User: What is the target, and where does the antibody sit on it?

Reply: It is a putative quinol monooxygenase from Actinomycetes. The site spans helices, strands and a loop, mixing charged side chains with hydrophobic patches. Every structure and binding effect here is a prediction, and none of these antibodies has been made or tested.

User: Here are the sequences.

Target: MSYVVRATWTSTADSVDVIGEVLRELAPLSRQEPGNELYVVHQEPNQPLVFHLFEVYTDEEAYRAHGESDHFQRLAVEKAIPILKSREREFHLTLDF

Starting antibody Fv: VH: EVQLVESGGGLVQPGGSLRLSCAASGFTNGDVYMDWVRQAPGKGLEWVADVHVLKLEPIYNQRFKGRFTLSVDRSKNTLYLQMNSLRAEDTAVYYCARGDPFTDILAYWGQGTLVTVSS VL: DIQMTQSPSSLSASVGDRVTITCKASQDIRSYLAWYQQKPGKAPKLLIYSAALLQTGVPSRFSGSGSGTDFTLTISSLQPEDFATYYCQQKYDYPLTFGQGTKVEIK

How do they meet?

Reply: I number each chain sequentially, with H: for heavy, L: for light and no prefix for the target. Heavy CDR3 is central: H:Phe102 lies against Tyr63, Arg64, Gly67 and Glu68, while H:Asp100 and H:Asp104 pair with Arg64 and Arg89. The light chain covers Glu90, Phe91 and Leu93. Each candidate is compared with the baseline, the best design up to that point.

User: What does H: histidine 52 to phenylalanine do? The histidine only grazes Ile81.

Reply: It is expected to enhance affinity, and it becomes the baseline. The phenylalanine packs against Ile81, although the salt bridge from H:Asp31 to Arg87 disappears. A nonpolar ring probably suits the isoleucine better than a polar one.

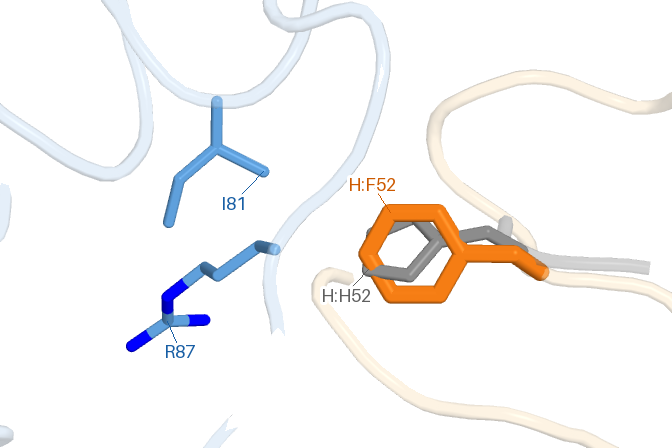
H: histidine 52 to phenylalanine near Ile81 and Arg87, with the old side chain gray, the new one orange and target residues blue. Dashes in these pictures mark polar contacts in a single prediction; some don't hold up in repeat predictions, and the text doesn't count them.

User: And L: serine 50 to tryptophan? The serine just brushes Phe91.

Reply: That is expected to reduce affinity sharply. The tryptophan packs on Phe91, and the heavy chain gains contacts with Gln73, Val77 and Arg87. However, H:Thr103 loses Phe91, and H:Phe102 loses both its backbone hydrogen bond to Tyr63 and its packing on Glu68. The bulky ring seems to displace heavy CDR3.

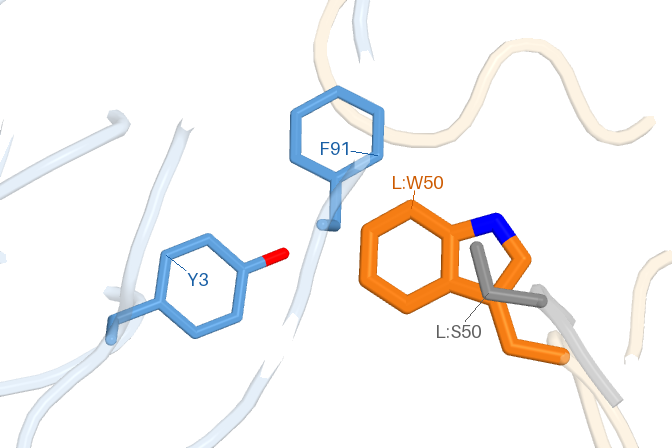
L: serine 50 to tryptophan, with Tyr3 and Phe91.

User: H:Asp100 forms a salt bridge with Arg64. What about H: aspartate 100 to alanine?

Reply: Affinity is expected to fall. Alanine makes no lasting contact, and H:Pro101 loses its backbone hydrogen bond to Arg89, though H:Asp31 regains Arg87. The aspartate may both match the arginine's charge and hold the loop in position.

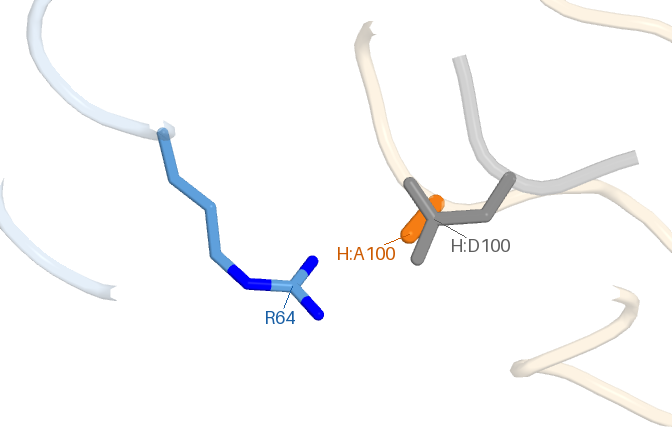
H: aspartate 100 to alanine, with Arg64.

User: What about H: proline 58 to isoleucine, where the proline has no steady contact with the target?

Reply: This substitution is expected to enhance affinity and joins the baseline. The isoleucine makes no steady contact either, but H:Leu54 now packs on Pro82 and the H:Asp31 bridge to Arg87 returns. The effect looks indirect, perhaps because CDR2 settles differently without the proline.

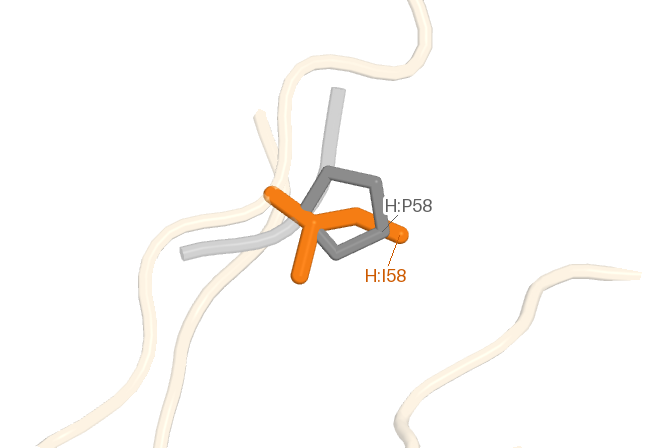
H: proline 58 to isoleucine, with no target residue near enough to draw.

User: Take H: asparagine 29 to threonine, H: leucine 54 to phenylalanine and L: arginine 30 to asparagine together.

Reply: In the baseline, H:Asn29 hydrogen-bonds to Gln73 and packs on Val77, H:Leu54 rests on Ile81 and Pro82, and L:Arg30 pairs with Glu88 and Glu90. The combination is expected to reduce affinity greatly. No reliable binding arrangement emerges. Removing a positive charge beside the glutamates could contribute, but the substitutions cannot be judged separately.

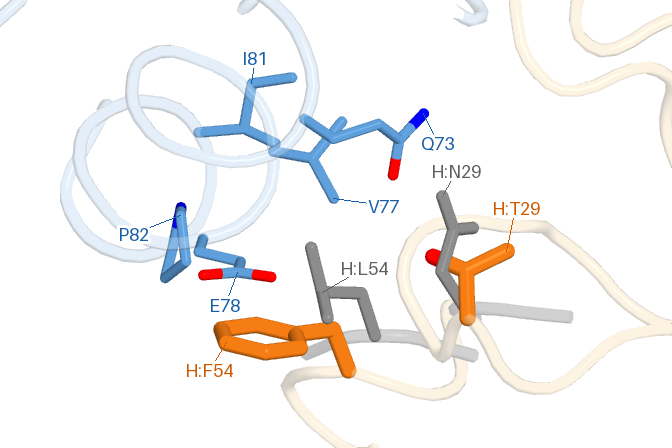
H: leucine 54 to phenylalanine and H: asparagine 29 to threonine, with Gln73, Val77, Glu78, Ile81 and Pro82.

User: How about H: glycine 99 to alanine, H: proline 101 to glutamine and H: threonine 103 to isoleucine?

Reply: The glycine has no steady contact, the proline's backbone bonds to Arg89, and the threonine packs on Phe91. Together the substitutions are expected to enhance affinity, so all three enter the baseline. The contact pattern is unchanged and does not explain the gain. Isoleucine may suit Phe91 better, or the loop may favor a better shape, but no single substitution can take the credit.

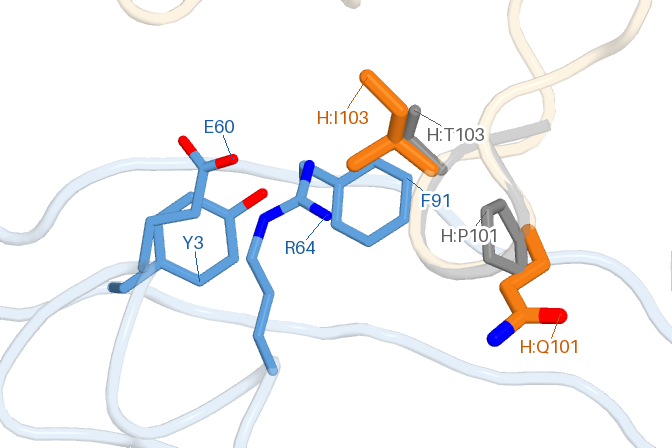
H: threonine 103 to isoleucine and H: proline 101 to glutamine, with Tyr3, Glu60, Arg64 and Phe91.

User: L:Lys91 makes no lasting contact. What does L: lysine 91 to arginine do?

Reply: Expected affinity is essentially unchanged, so the lysine stays. Arginine keeps the charge and likewise has no steady partner on the target.

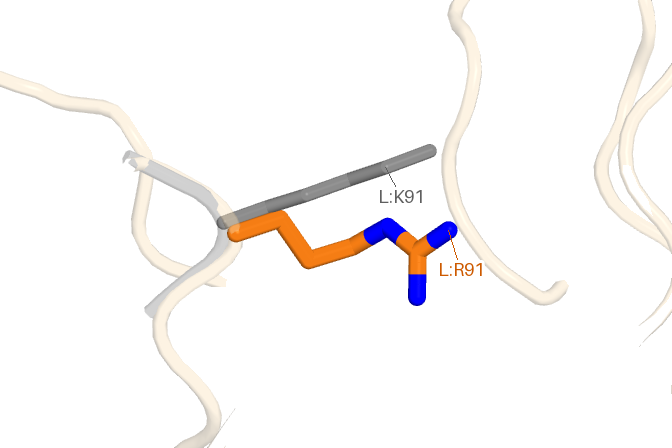
L: lysine 91 to arginine, with no target residue close enough to show.

User: What about H: aspartate 31 to methionine, L: arginine 30 to tyrosine and L: serine 50 to tyrosine?

Reply: The aspartate packs on Val77 and pairs with Arg87, the arginine pairs with Glu90, and the serine skims Phe91. A large drop in affinity is expected. The complex cannot be modelled with confidence. Lost charge pairing and added bulk near Phe91 are both plausible causes.

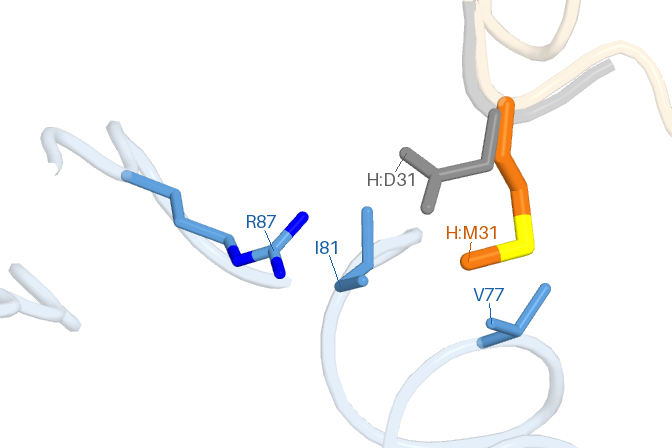
H: aspartate 31 to methionine, overlaid on the baseline's pose, with Val77, Ile81 and Arg87.

User: Back at the salt bridge with Arg64, how does H: aspartate 100 to histidine fare?

Reply: It is expected to reduce affinity substantially. Histidine hydrogen-bonds to Arg64 and H:Ile103 gains packing on Glu60, but H:Gln101 loses its backbone bond to Arg89. A hydrogen bond apparently cannot replace the charge pair.

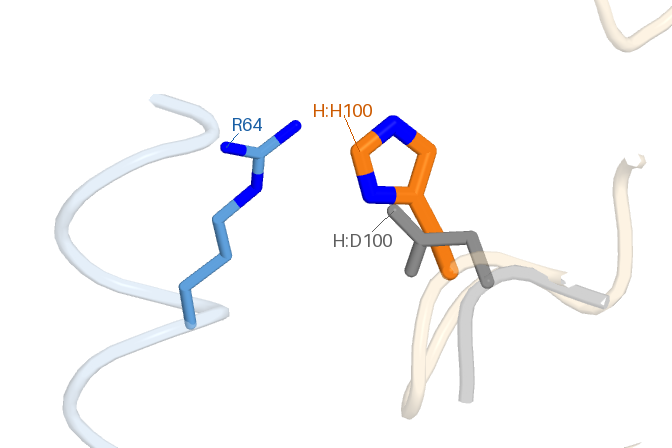
H: aspartate 100 to histidine, with Arg64.

User: H:Lys55 lies against Pro82 and hydrogen-bonds to the backbone of Leu84. What about H: lysine 55 to histidine?

Reply: Much lower affinity is expected. The histidine still packs on Pro82, but bonds to the backbones of Ile81 and Pro82 instead of Leu84. Lysine's reach and positive charge may fit this loop's carbonyls better.

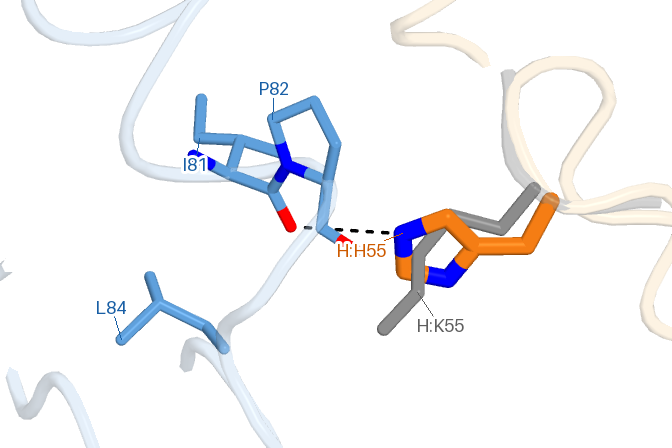
H: lysine 55 to histidine, with Ile81, Pro82 and Leu84.

User: And H: aspartate 100 to valine, again at Arg64's partner?

Reply: This is expected to reduce affinity steeply. Valine hardly reaches Arg64. H:Phe102 trades packing on Arg64 and Glu68 for Phe72, H:Ile103 picks up Glu60 and Tyr63, and H:Gln101 loses its bond to Arg89. Alanine, histidine and valine all give up the salt bridge and that backbone bond, suggesting that the aspartate anchors the loop.

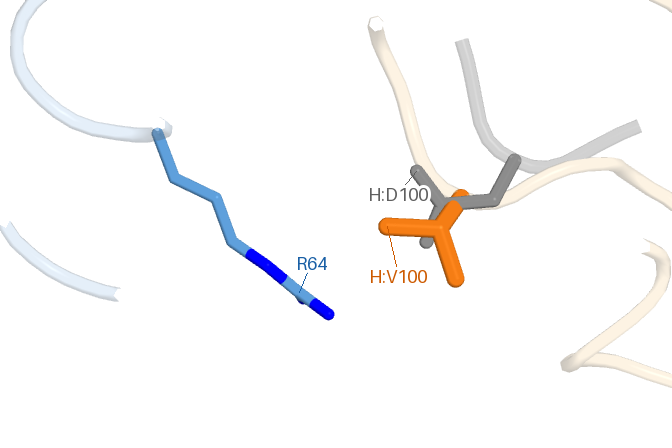
H: aspartate 100 to valine, with Arg64.

User: H:Asp31 touches Val77 and pairs with Arg87. What does H: aspartate 31 to threonine do?

Reply: Affinity is expected to stay about level, and the baseline keeps aspartate. Threonine gives up the salt bridge but packs on both Val77 and Ile81. Either the packing compensates or this bridge contributes little.

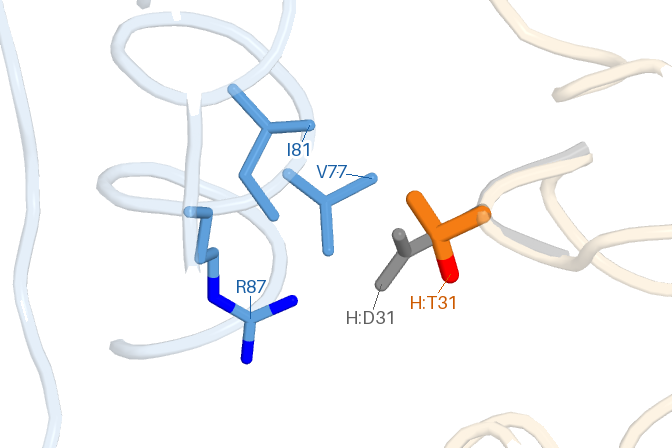
H: aspartate 31 to threonine, with Val77, Ile81 and Arg87.

User: What about L: leucine 53 to lysine? The leucine sits against Phe91 and Leu93.

Reply: The substitution is expected to reduce affinity severely. It yields no dependable pose, probably because a charged group is costly to bury against this hydrophobic patch.

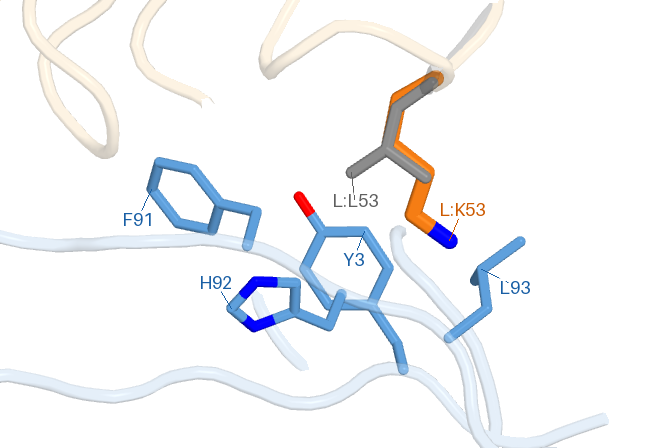
L: leucine 53 to lysine, overlaid on the baseline's pose, with Tyr3, Phe91, His92 and Leu93.

User: And H: asparagine 29 to aspartate, where the asparagine bonds to Gln73 and packs on Val77?

Reply: No real change in affinity is expected, so asparagine remains. Aspartate keeps both interactions, presumably because it has nearly the same shape and can also accept a hydrogen bond.

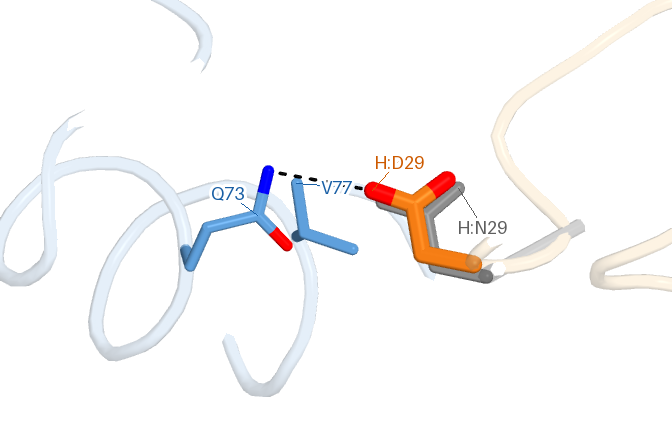
H: asparagine 29 to aspartate, with Gln73 and Val77.

User: Consider H: asparagine 29 to leucine, H: phenylalanine 102 to tyrosine and L: serine 50 to tyrosine.

Reply: The asparagine meets Gln73 and Val77, and the serine grazes Phe91. The phenylalanine lies along the helix from Tyr63 to Glu68, its backbone bonded to Tyr63 and Arg89. This candidate is expected to reduce affinity. H:Tyr102 preserves those contacts and L:Tyr50 packs on Glu90 and Phe91, but H:Leu29 has no steady partner. H:Asp31 also loses Arg87, H:Gln101 its bond to Arg89, and L:Tyr32 its packing on Glu90. Crowding at L:50 or the missing Gln73 bond could be responsible, though neither is isolated.

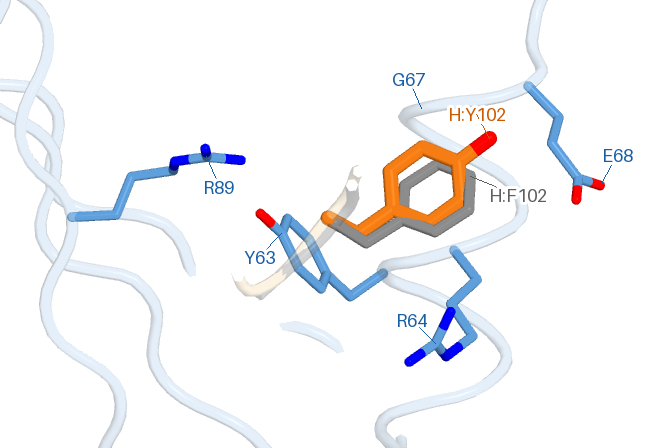
H: phenylalanine 102 to tyrosine, with Tyr63, Arg64, Gly67, Glu68 and Arg89.

User: L:Leu54 has no steady contact. What about L: leucine 54 to histidine?

Reply: Expected affinity holds roughly steady, and leucine is retained. Histidine only brushes Glu60, likely too lightly to matter.

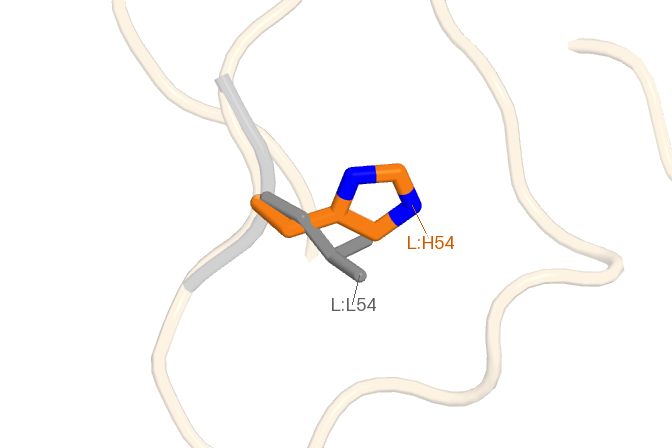
L: leucine 54 to histidine, with no target residue near enough to draw.

User: How do H: leucine 54 to serine, H: lysine 55 to leucine and H: isoleucine 103 to valine do together?

Reply: The leucine covers Ile81 and Pro82, the lysine meets Pro82 and the Leu84 backbone, and the isoleucine packs on Phe91. They are expected to reduce affinity heavily. No convincing complex is predicted. The set shrinks hydrophobic side chains and removes a hydrogen bond donor, any of which might matter.

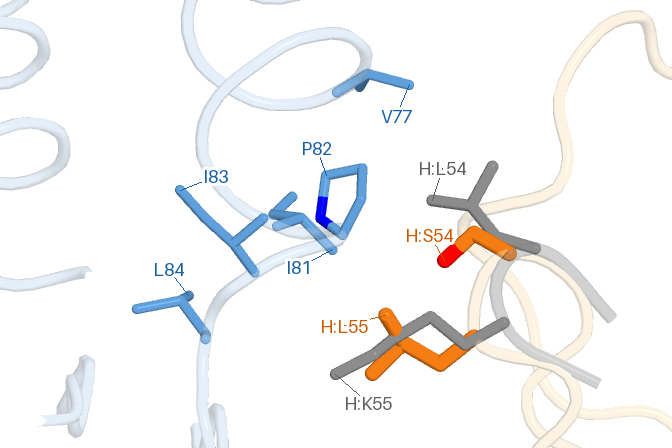
H: lysine 55 to leucine and H: leucine 54 to serine, with Val77, Ile81, Pro82, Ile83 and Leu84.

User: And H: lysine 55 to glutamine, H: aspartate 104 to tyrosine and L: arginine 30 to glutamine?

Reply: The lysine holds Pro82 and the Leu84 backbone, the aspartate pairs with Arg89, and the arginine pairs with Glu90. A major loss of affinity is expected. The antibody's placement becomes uncertain. Each substitution removes a charge from the interface, a likely cause, but their shares are unknown.

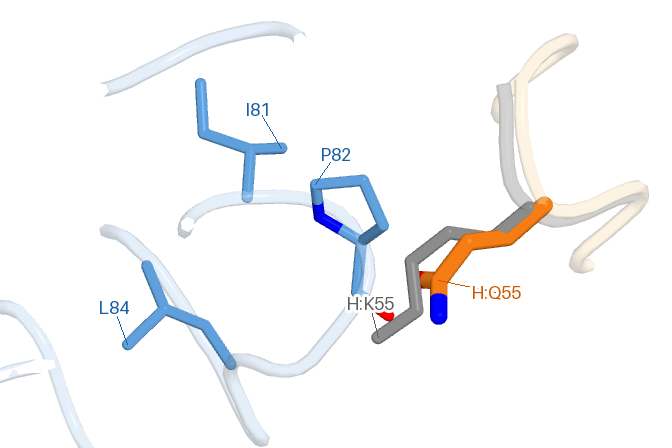
H: lysine 55 to glutamine, overlaid on the baseline's pose, with Ile81, Pro82 and Leu84.

User: Which design comes out best?

Reply: The one carrying H:Phe52, H:Ile58, H:Ala99, H:Gln101 and H:Ile103, with the light chain unchanged. It is expected to enhance affinity greatly over the start, and its interface is modelled with confidence.

Final design: VH: EVQLVESGGGLVQPGGSLRLSCAASGFTNGDVYMDWVRQAPGKGLEWVADVFVLKLEIIYNQRFKGRFTLSVDRSKNTLYLQMNSLRAEDTAVYYCARADQFIDILAYWGQGTLVTVSS VL: DIQMTQSPSSLSASVGDRVTITCKASQDIRSYLAWYQQKPGKAPKLLIYSAALLQTGVPSRFSGSGSGTDFTLTISSLQPEDFATYYCQQKYDYPLTFGQGTKVEIK

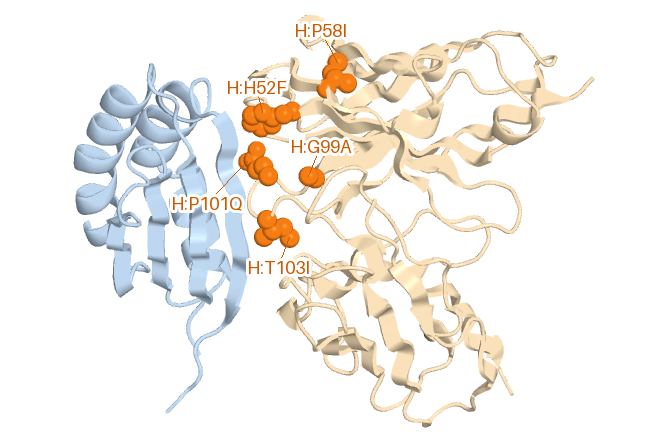
The whole final complex, with the target pale blue, the antibody pale orange and side chains that differ from the start as orange spheres.

User: So what does this target want from a binder?

Reply: The predictions favor aspartate at H:100 against Arg64, lysine at H:55 reaching the Leu84 backbone, and nonpolar side chains at H:52 against Ile81 and at L:53 against Phe91 and Leu93. Single substitutions support each of these.

The best model also has an aromatic ring at H:102 along the helix, hydrophobic packing from H:54 and H:103, an acid at H:104 for Arg89 and a base at L:30 for Glu90, although those positions change only in combinations. L:Tyr32 bonds to Glu90 and L:Tyr49 to Tyr3 and Glu60, and neither is varied. Isoleucine at H:58 seems to help indirectly, while H:29 tolerates aspartate and H:31 threonine.

The predictions argue against a bulky ring at L:50, a charge at L:53, histidine at H:55 and loss of the acid at H:100. They favor added packing where it leaves heavy CDR3's hold on the target intact.